# Editing a minibinder against a SnoaL-like protein

Our target was a bacterial SnoaL-like domain-containing protein.

Target sequence: MTTDRNDAERIYRLWDEALGNKDLEAALALYASEASIESPLVQHLMQTREGIVRGKDALREFITLVFRTNPPQRKRFKQGFFSDGRVLTWEYPRQSPEGDQMDLVEIMEIEDGLIRRHRVYWGWYALNVLREG

Starting binder: NLPEMNVMLIFMRFQLRELQYLIEEAAKNIKTKEDREEYEELKKEYRELKKEYRKLRKEYRKLKAEEEKARS

This is the structural model for those sequences.
Amino acid sequence: MTTDRNDAERIYRLWDEALGNKDLEAALALYASEASIESPLVQHLMQTREGIVRGKDALREFITLVFRTNPPQRKRFKQGFFSDGRVLTWEYPRQSPEGDQMDLVEIMEIEDGLIRRHRVYWGWYALNVLREG
Amino acid sequence: NLPEMNVMLIFMRFQLRELQYLIEEAAKNIKTKEDREEYEELKKEYRELKKEYRKLRKEYRKLKAEEEKARS
Repeated sequence: MTTDRNDAERIYRLWDEALGNKDLEAALALYASEASIESPLVQHLMQTREGIVRGKDALREFITLVFRTNPPQRKRFKQGFFSDGRVLTWEYPRQSPEGDQMDLVEIMEIEDGLIRRHRVYWGWYALNVLREG
Repeated sequence: NLPEMNVMLIFMRFQLRELQYLIEEAAKNIKTKEDREEYEELKKEYRELKKEYRKLRKEYRKLKAEEEKARS
């Protein structure tokens, strides 16, 4: 039985459920103890120059701030994910009918059934909106 | 606070864009009554979210202007 692909599918599903339910403990349980999250939101919401948090305490602080923003659930996007069992990735929203590029990509490196490294990339248009306020 | 409201507005824009895509795809494949009902529900969600977006954006702009005035 190959557990690596099952781990990616499980993490993909449970992470979205935790966000939708705003279940902080369920979200944190998916991360390894020394996991990291890298994202433009780290810099923006925590008002730091560095866009990365590491370790359960910092992850908790960041995810708490994210939940206050009512992040969208993936169930409405219906685009699925890609994984080789060790790396899990998916896109957030697609190009609009007007042609605006609002794409975000999330990448999770999975080790021993847990998220070890989580990176979020924002397209340039979304970054411009974030920076301008 | 203002940074959180900014991100909320951005996330609403993401949802609005995905709803537009879903509405377009649903429109291409209306074959049953259930298909028609899903299509209409998606359009209702879009209109309601757009209204909420505009309301929050107006409040955000008001608070941002007040913050800038207080710093002058």

However plausible they look, all the structures and binding effects here were computed, never measured.

## Design 1

We began with three binder edits: asparagine 6 to serine, phenylalanine 14 to valine and glutamate 18 to aspartate. On the target, Asn6 had reached Gly133 and the Leu130 backbone, Phe14 had covered Pro93, Met102 and Leu104, and Glu18 had touched Phe77 and paired with Arg94.

This design was predicted to bind far better and became the parent, the design on which further edits were made. The binder shifted. Its Ser6 kept the Leu130 hydrogen bond and added one to target His44, Val14 touched only Met102, and Asp18 formed a salt bridge with target Arg76 instead. Shorter side chains may have let the first helix settle more comfortably, but we could not credit any one edit.

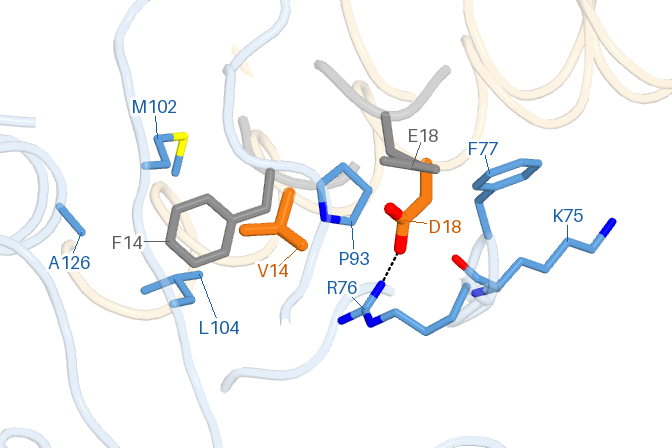
Glutamate 18 to aspartate and phenylalanine 14 to valine, with old side chains gray, new ones orange, and target residues, including Arg76, Phe77 and Met102, blue. In every panel, a dashed line is a polar contact in that particular model; the text counts only contacts that most of the models share.

## Design 2

Next came valine 7 to tyrosine. The valine had nestled among the target's Leu41, Leu45, Thr69 and Leu130.

Predicted binding was sharply reduced, and the binder could not be placed reliably. This largely nonpolar site probably had too little room for a rigid ring tipped with a hydroxyl.

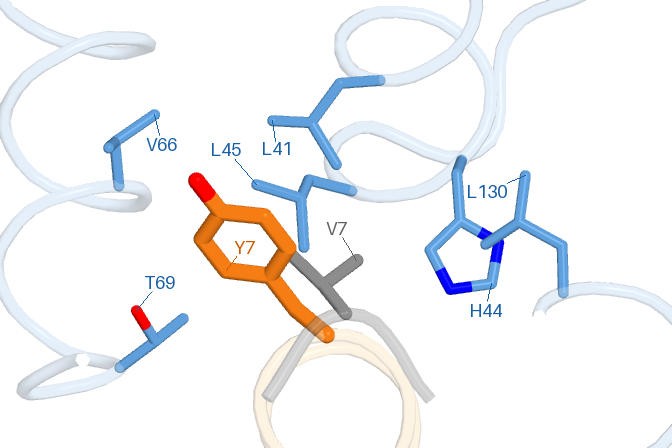
Valine 7 to tyrosine, near target Leu41, Leu45, Thr69 and Leu130.

## Design 3

Here the edits were isoleucine 10 to methionine, tyrosine 60 to alanine and lysine 64 to arginine. Ile10 had lain against target Met102, Trp122, Ala126 and Val129. On the binder's second helix, Tyr60 had held the target's tail, Arg131 to Gly133, while Lys64 grazed Arg131.

The design ranked far lower than the parent. Met10 lost target Ala126 and Ala60 made no lasting contact, although Arg64 hydrogen-bonded to the tail's backbone. Those bonds may have been too little to replace the tyrosine, or methionine may have fitted poorly.

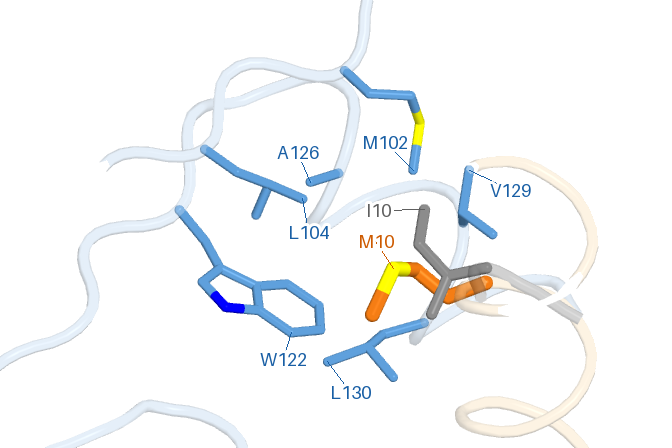
Isoleucine 10 to methionine, beside target Met102, Trp122, Ala126 and Val129.

## Design 4

This design combined phenylalanine 11 to proline, aspartate 18 to serine and tyrosine 21 to methionine. Phe11 had contacted target Leu41 and Thr69 through Pro71, Asp18 had paired with target Arg76, and Tyr21 had rested on target Phe77 and Pro93.

It badly underperformed in silico, leaving no dependable binding arrangement. Proline was the natural suspect, since it disrupts a helix's backbone hydrogen bonds, but two aromatic rings and a charge disappeared too.

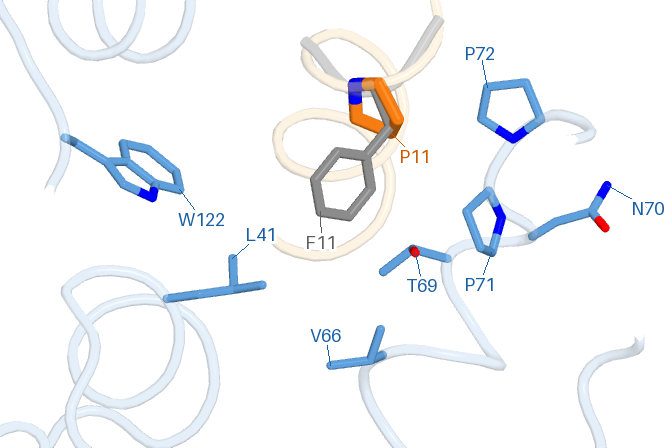
Phenylalanine 11 to proline, near target Leu41, Thr69, Asn70 and Pro71.

## Design 5

Isoleucine 10 to methionine returned, now with glutamine 20 to isoleucine and lysine 64 to tryptophan. Ile10 had occupied the hydrophobic patch around target Trp122, whereas Gln20 and Lys64 had only brushed target Pro97 and Arg131, respectively.

Together the edits were predicted to weaken binding greatly. Met10 kept target Trp122 and Val129 but lost Met102 and Ala126, and neither other edit established a firm contact. Flexible methionine may have filled the patch less well, though it was never tested alone.

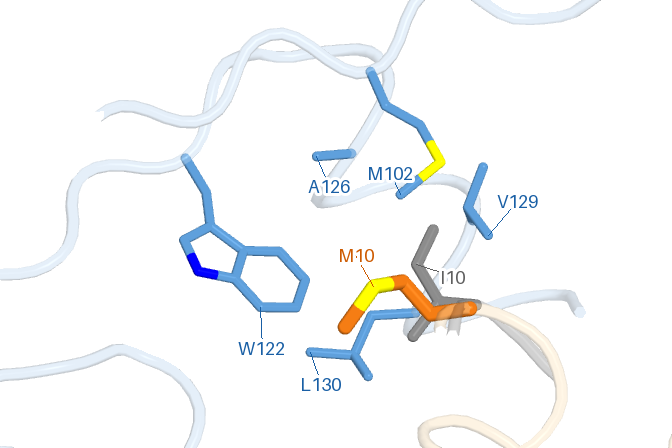
Isoleucine 10 to methionine, with target Met102, Trp122, Ala126, Val129 and Leu130.

## Design 6

Three edits altered charge: glutamate 4 to lysine, arginine 13 to glutamate and leucine 16 to lysine. Glu4 had formed a salt bridge with target Arg68, Arg13 had bridged to target Glu98 and Asp100, and Leu16 had leaned on target Pro97.

The result was predicted to bind far worse, with no convincing position on the target. Both reversals would have brought like charges together, so repulsion was a reasonable explanation.

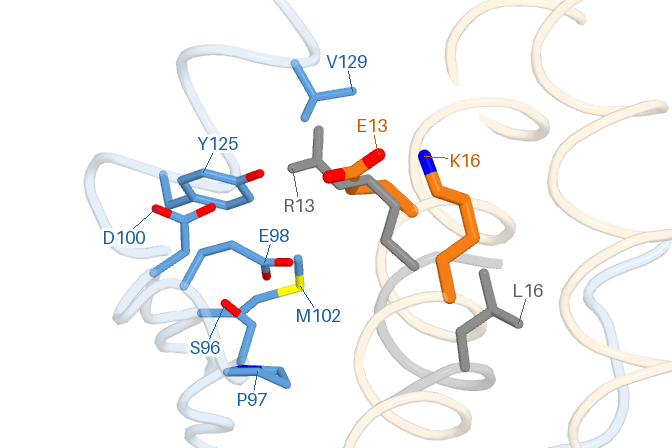
Arginine 13 to glutamate and leucine 16 to lysine, near target Pro97, Glu98 and Asp100.

## Design 7

The single edit here was leucine 19 to lysine. The leucine had made only glancing contact with target Lys75.

This one ranked far lower. Lys19 found no stable partner, and the binder shifted: its Ser6 let go of target Leu130, while Phe11 and Val14 picked up target Pro72. Repulsion from Lys75 might have contributed, but the leucine's slight contact hardly explained so large a loss.

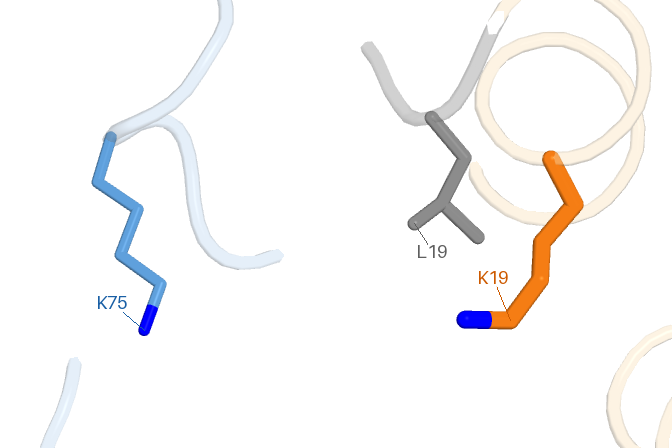
Leucine 19 to lysine, beside target Lys75.

## Design 8

Then came arginine 13 to leucine. Besides its salt bridges to target Glu98 and Asp100, the arginine had lain against Met102 and Val129.

Predicted binding was improved, and this design became the parent. Leu13 sat against target Pro97 and Val129, and the binder's Gln20 gained a hydrogen bond to the Pro97 backbone. Exposed salt bridges often contribute little because water competes for the charges, so a compact nonpolar side chain may have been worth more here.

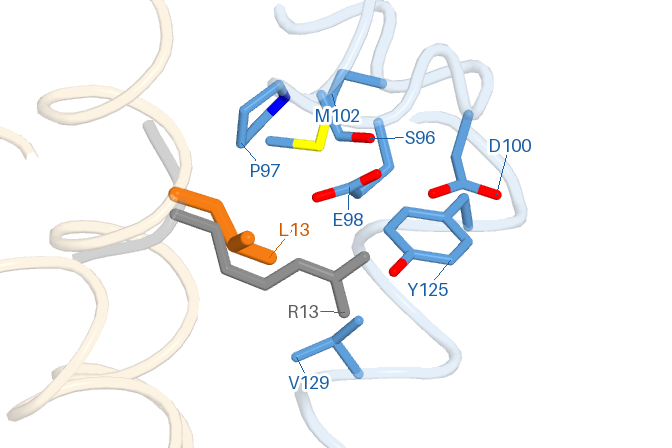
Arginine 13 to leucine, among target Pro97, Glu98, Asp100 and Val129.

## Design 9

On that parent, we saw isoleucine 10 to phenylalanine. The isoleucine had been touching target Trp122, Ala126 and Val129.

Predicted binding was essentially unchanged, and the parent stayed. The ring reached target Met102 and Leu104, kept Trp122 and Ala126, and gave up Val129. The patch apparently accepted an aromatic group, with gains and losses roughly balanced.

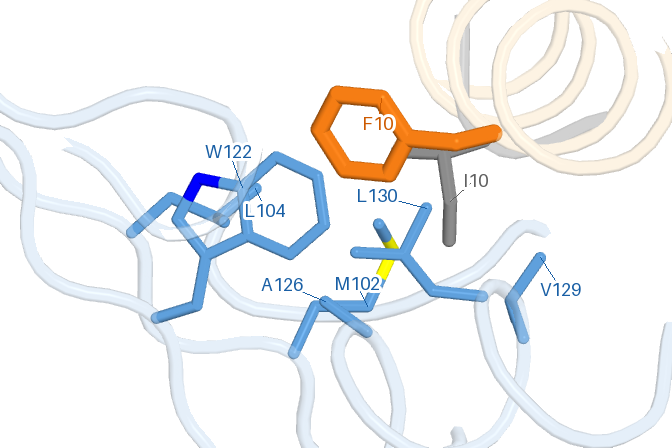
Isoleucine 10 to phenylalanine, near target Met102, Leu104, Trp122 and Ala126.

## Design 10

Near the start of the first helix, the edit was proline 3 to arginine. Proline had touched target His44 and hydrogen-bonded to it through the backbone.

The design ranked about level with the parent and was not kept. Arg3 preserved both interactions and also reached target Gln47. A backbone bond needs no particular side chain, which probably explained the tolerance.

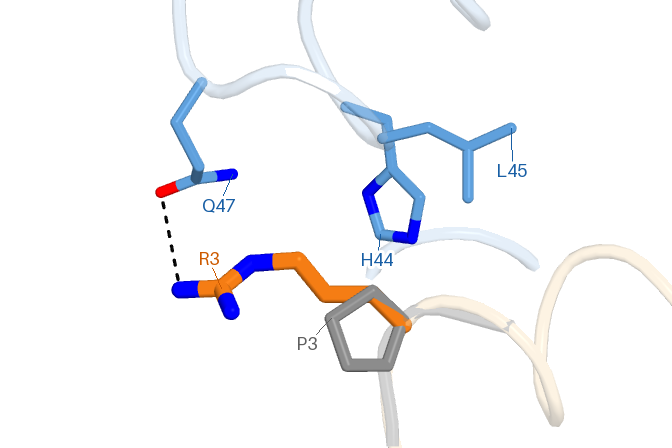
Proline 3 to arginine, beside target His44, Leu45 and Gln47.

## Design 11

This design carried isoleucine 10 to lysine, glutamine 20 to phenylalanine and glutamate 45 to tyrosine. Ile10 had sat in the target's Trp122 patch, Gln20 had bonded to its Pro97 backbone, and Glu45 had paired with its Lys75.

Predicted binding was greatly reduced, and no trustworthy complex emerged. Burying a charge among hydrophobic residues was likely costly, although the other edits each removed a polar interaction as well.

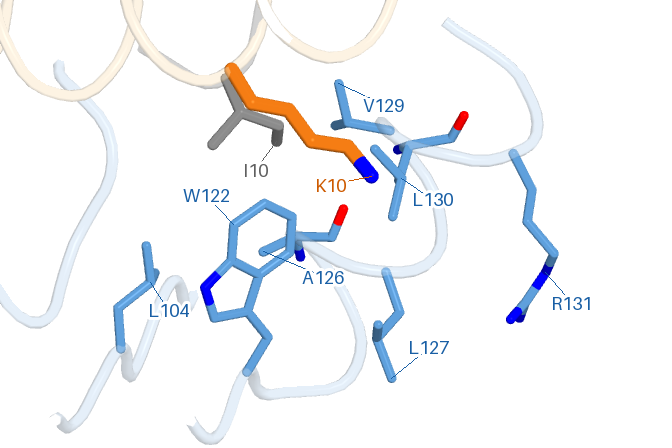
Isoleucine 10 to lysine, overlaid on the parent's pose, near target Trp122, Ala126 and Val129.

## Design 12

Next were valine 7 to tryptophan, isoleucine 10 to valine and tyrosine 21 to phenylalanine. Val7 had touched target Leu41, Leu45 and Thr69, and Ile10 the Trp122 patch. Tyr21 had rested on target Phe77 and Pro93 and hydrogen-bonded to Gln79.

In silico, the combination underperformed by a wide margin. Trp7 reached target Trp122, but the binder's Phe11 lost Thr69. Val10 exchanged target Ala126 for Leu130, and Phe21 lacked the Gln79 bond. As with tyrosine earlier, bulk at position 7 may have crowded the interface.

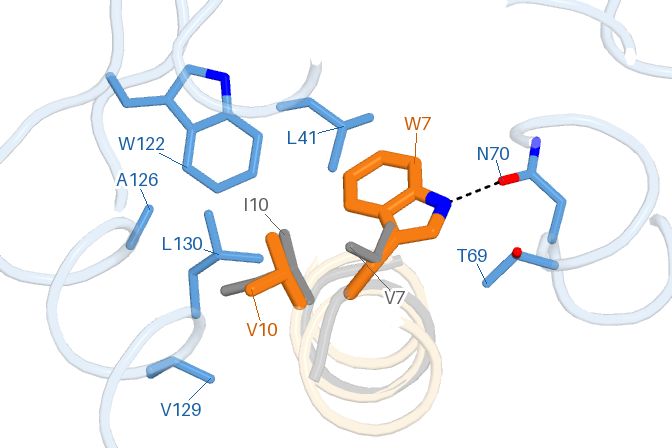
Valine 7 to tryptophan and isoleucine 10 to valine, near target Leu41, Thr69 and Trp122.

## Design 13

Tyrosine 21 to arginine came alone, replacing the residue that had met target Phe77, Pro93 and Gln79.

It was predicted to bind about as well as the parent, which we retained. Arg21 kept only Phe77, while the binder's Val14 picked up target Pro93. The tyrosine's hydrogen bond therefore seemed dispensable, making it a less likely cause of the previous design's drop.

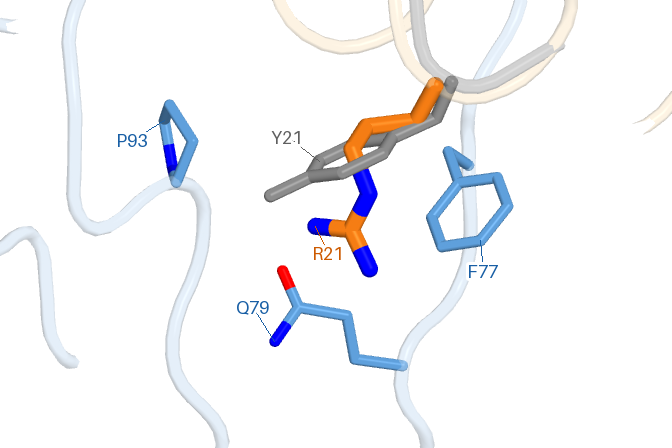
Tyrosine 21 to arginine, beside target Phe77, Gln79 and Pro93.

## Design 14

Three edits ran along one helical face: valine 7 to alanine, isoleucine 10 to phenylalanine and valine 14 to methionine. Val7 had contacted target Leu41, Leu45 and Thr69, Ile10 the Trp122 patch, and Val14 target Tyr92.

This design outperformed the parent in silico and replaced it. Ala7 retained only Thr69, Phe10 spread across target Met102, Leu104, Trp122 and Ala126, and Met14 reached both Tyr92 and Pro93. Since Phe10 alone had been neutral, the gain apparently needed at least one neighbouring edit. Perhaps trimming one position let the larger side chains seat better.

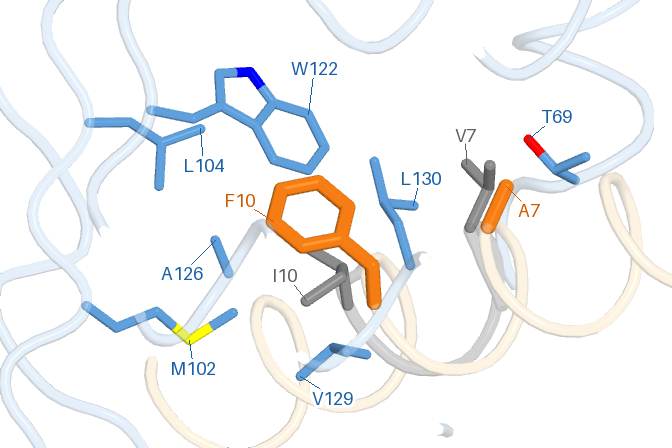
Isoleucine 10 to phenylalanine and valine 7 to alanine, near target Thr69, Met102, Leu104 and Trp122.

## Design 15

We then had methionine 8 to asparagine, tyrosine 46 to leucine and tyrosine 60 to asparagine. Met8 had touched target Thr69, and Tyr46 had skimmed target Pro97. Tyr60 had bonded to the target's Arg131 backbone while lying against Glu132 and Gly133.

These edits were predicted to weaken binding severely. Asn8 still met Thr69, but Leu46 had no persistent contact and Asn60 scarcely reached the tail. That again suggested a role for the long aromatic side chain at position 60, without isolating it.

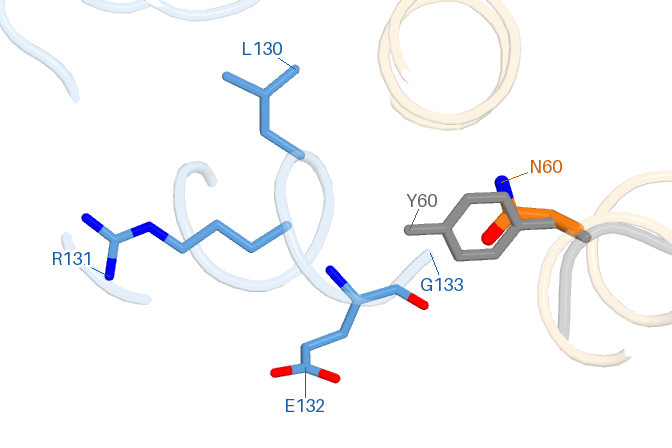
Tyrosine 60 to asparagine, near target Arg131, Glu132 and Gly133.

## Design 16

The edits here were arginine 17 to threonine, glutamate 25 to phenylalanine and lysine 64 to asparagine. Arg17 had lain along target Pro93 and Gln95, and Glu25 against target Phe77. Lys64 had bonded to the target's Arg131 backbone and paired with Glu132.

The design ranked lower. Thr17 touched target Arg94 and bonded to the Gln95 backbone, Phe25 found no regular partner, and Asn64 kept the backbone bond without the salt bridge. The losses at positions 25 and 64 may have outweighed the new contacts.

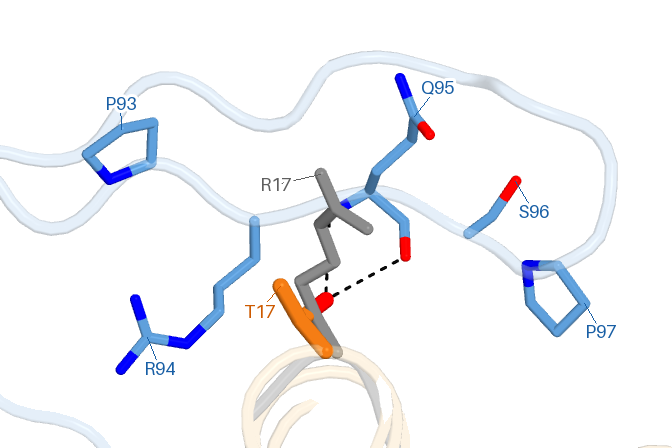
Arginine 17 to threonine, beside target Pro93, Arg94 and Gln95.

## Design 17

This design joined glutamate 4 to glycine, serine 6 to glutamate and leucine 42 to histidine. Glu4 had engaged target Arg68 and Thr69, Ser6 had bonded to target His44 and the Leu130 backbone, and Leu42 had grazed target Lys75.

It was predicted to bind much worse. Gly4 lost the salt bridge, Glu6 kept His44 but lost Leu130, and His42 remained peripheral. Those losses, along with glycine's tendency to loosen helices, probably unsettled this end of the interface.

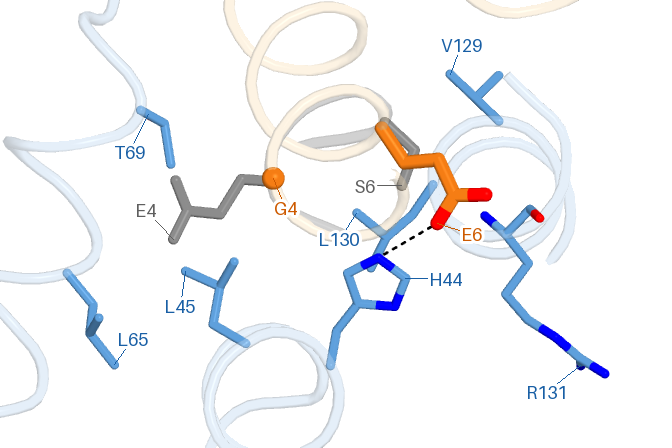
Serine 6 to glutamate and glutamate 4 to glycine, near target His44, Thr69 and Leu130.

## Design 18

Next came glutamine 15 to serine, arginine 17 to isoleucine and glutamine 20 to serine. On the target's loops, Gln15 had met Pro71, Arg74 and Lys75, Arg17 had met Pro93 and Gln95, and Gln20 had held Pro97.

Predicted binding was about unchanged, so the parent stood. Both serines nearly lost touch with the target, while Ile17 contacted its Pro93, Ser96 and Met102. Either the glutamines mattered little or the new nonpolar contacts compensated.

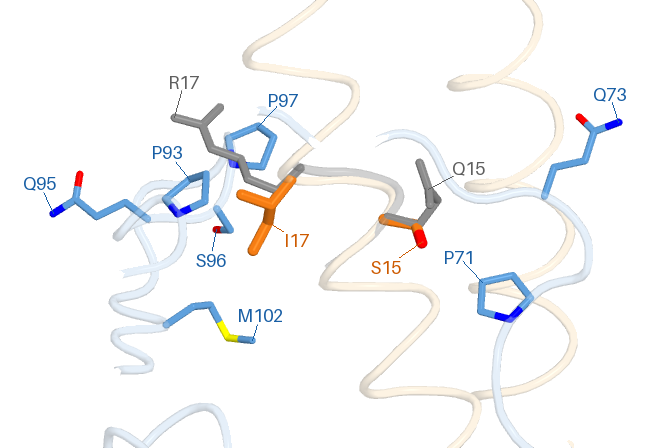
Arginine 17 to isoleucine and glutamine 15 to serine, near target Pro71, Pro93, Ser96 and Met102.

## Design 19

These edits all fell on the second helix: leucine 49 to valine, tyrosine 60 to serine and lysine 64 to glycine. Leu49 had brushed target Pro71, while Tyr60 and Lys64 had held the target's tail.

The design underperformed the parent in silico. None of the new residues maintained a target contact, and releasing the tail seemed the likeliest cost.

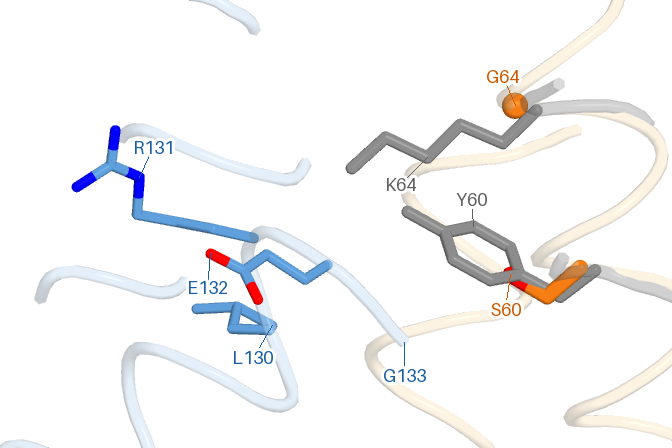
Tyrosine 60 to serine and lysine 64 to glycine, near target Arg131, Glu132 and Gly133.

## What the predictions favored

The best was design 14, predicted to bind far better than the starting binder, with a confidently modelled interface. It differed from the start in having Ser6, Ala7, Phe10, Leu13, Met14 and Asp18.

Its sequence: NLPEMSAMLFFMLMQLRDLQYLIEEAAKNIKTKEDREEYEELKKEYRELKKEYRKLRKEYRKLKAEEEKARS

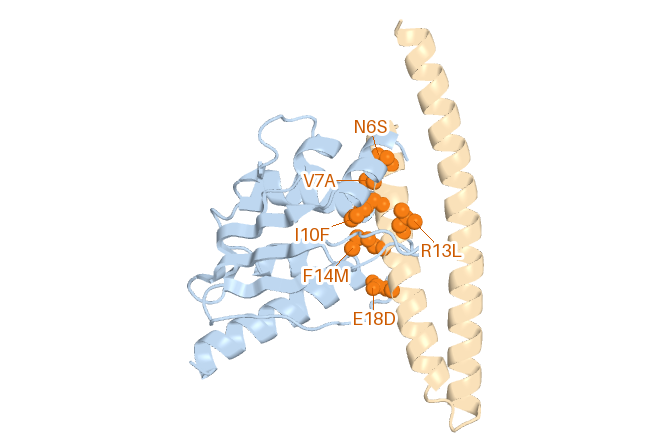
The whole complex, with the target pale blue, the binder pale orange and side chains that differ from the start as orange spheres.

So what did this target want? The predictions favored a nonpolar face on the binder's first helix, with bulk in particular places. That meant small alanine or valine at 7, isoleucine or phenylalanine at 10 against target Trp122, and leucine at 13 between target Pro97 and Val129. Phe11 and Met14 completed that face, though neither was tested alone.

Around it, the favored designs kept Glu4 opposite target Arg68, a short hydrogen-bonding Ser6 between target His44 and Leu130, and Asp18 near target Arg76. On the second helix, aromatic Tyr60 and positive Lys64 held the target's tail. These preferences all came from combined edits, so they were less certain. Binder positions 3 and 21 each tolerated arginine.

The clearest things to avoid were a large ring at 7 and lysine at 19. The predictions also disfavored combinations that put charge at 10, placed proline or glycine in the first helix, set like charges face to face, or stripped away Tyr60.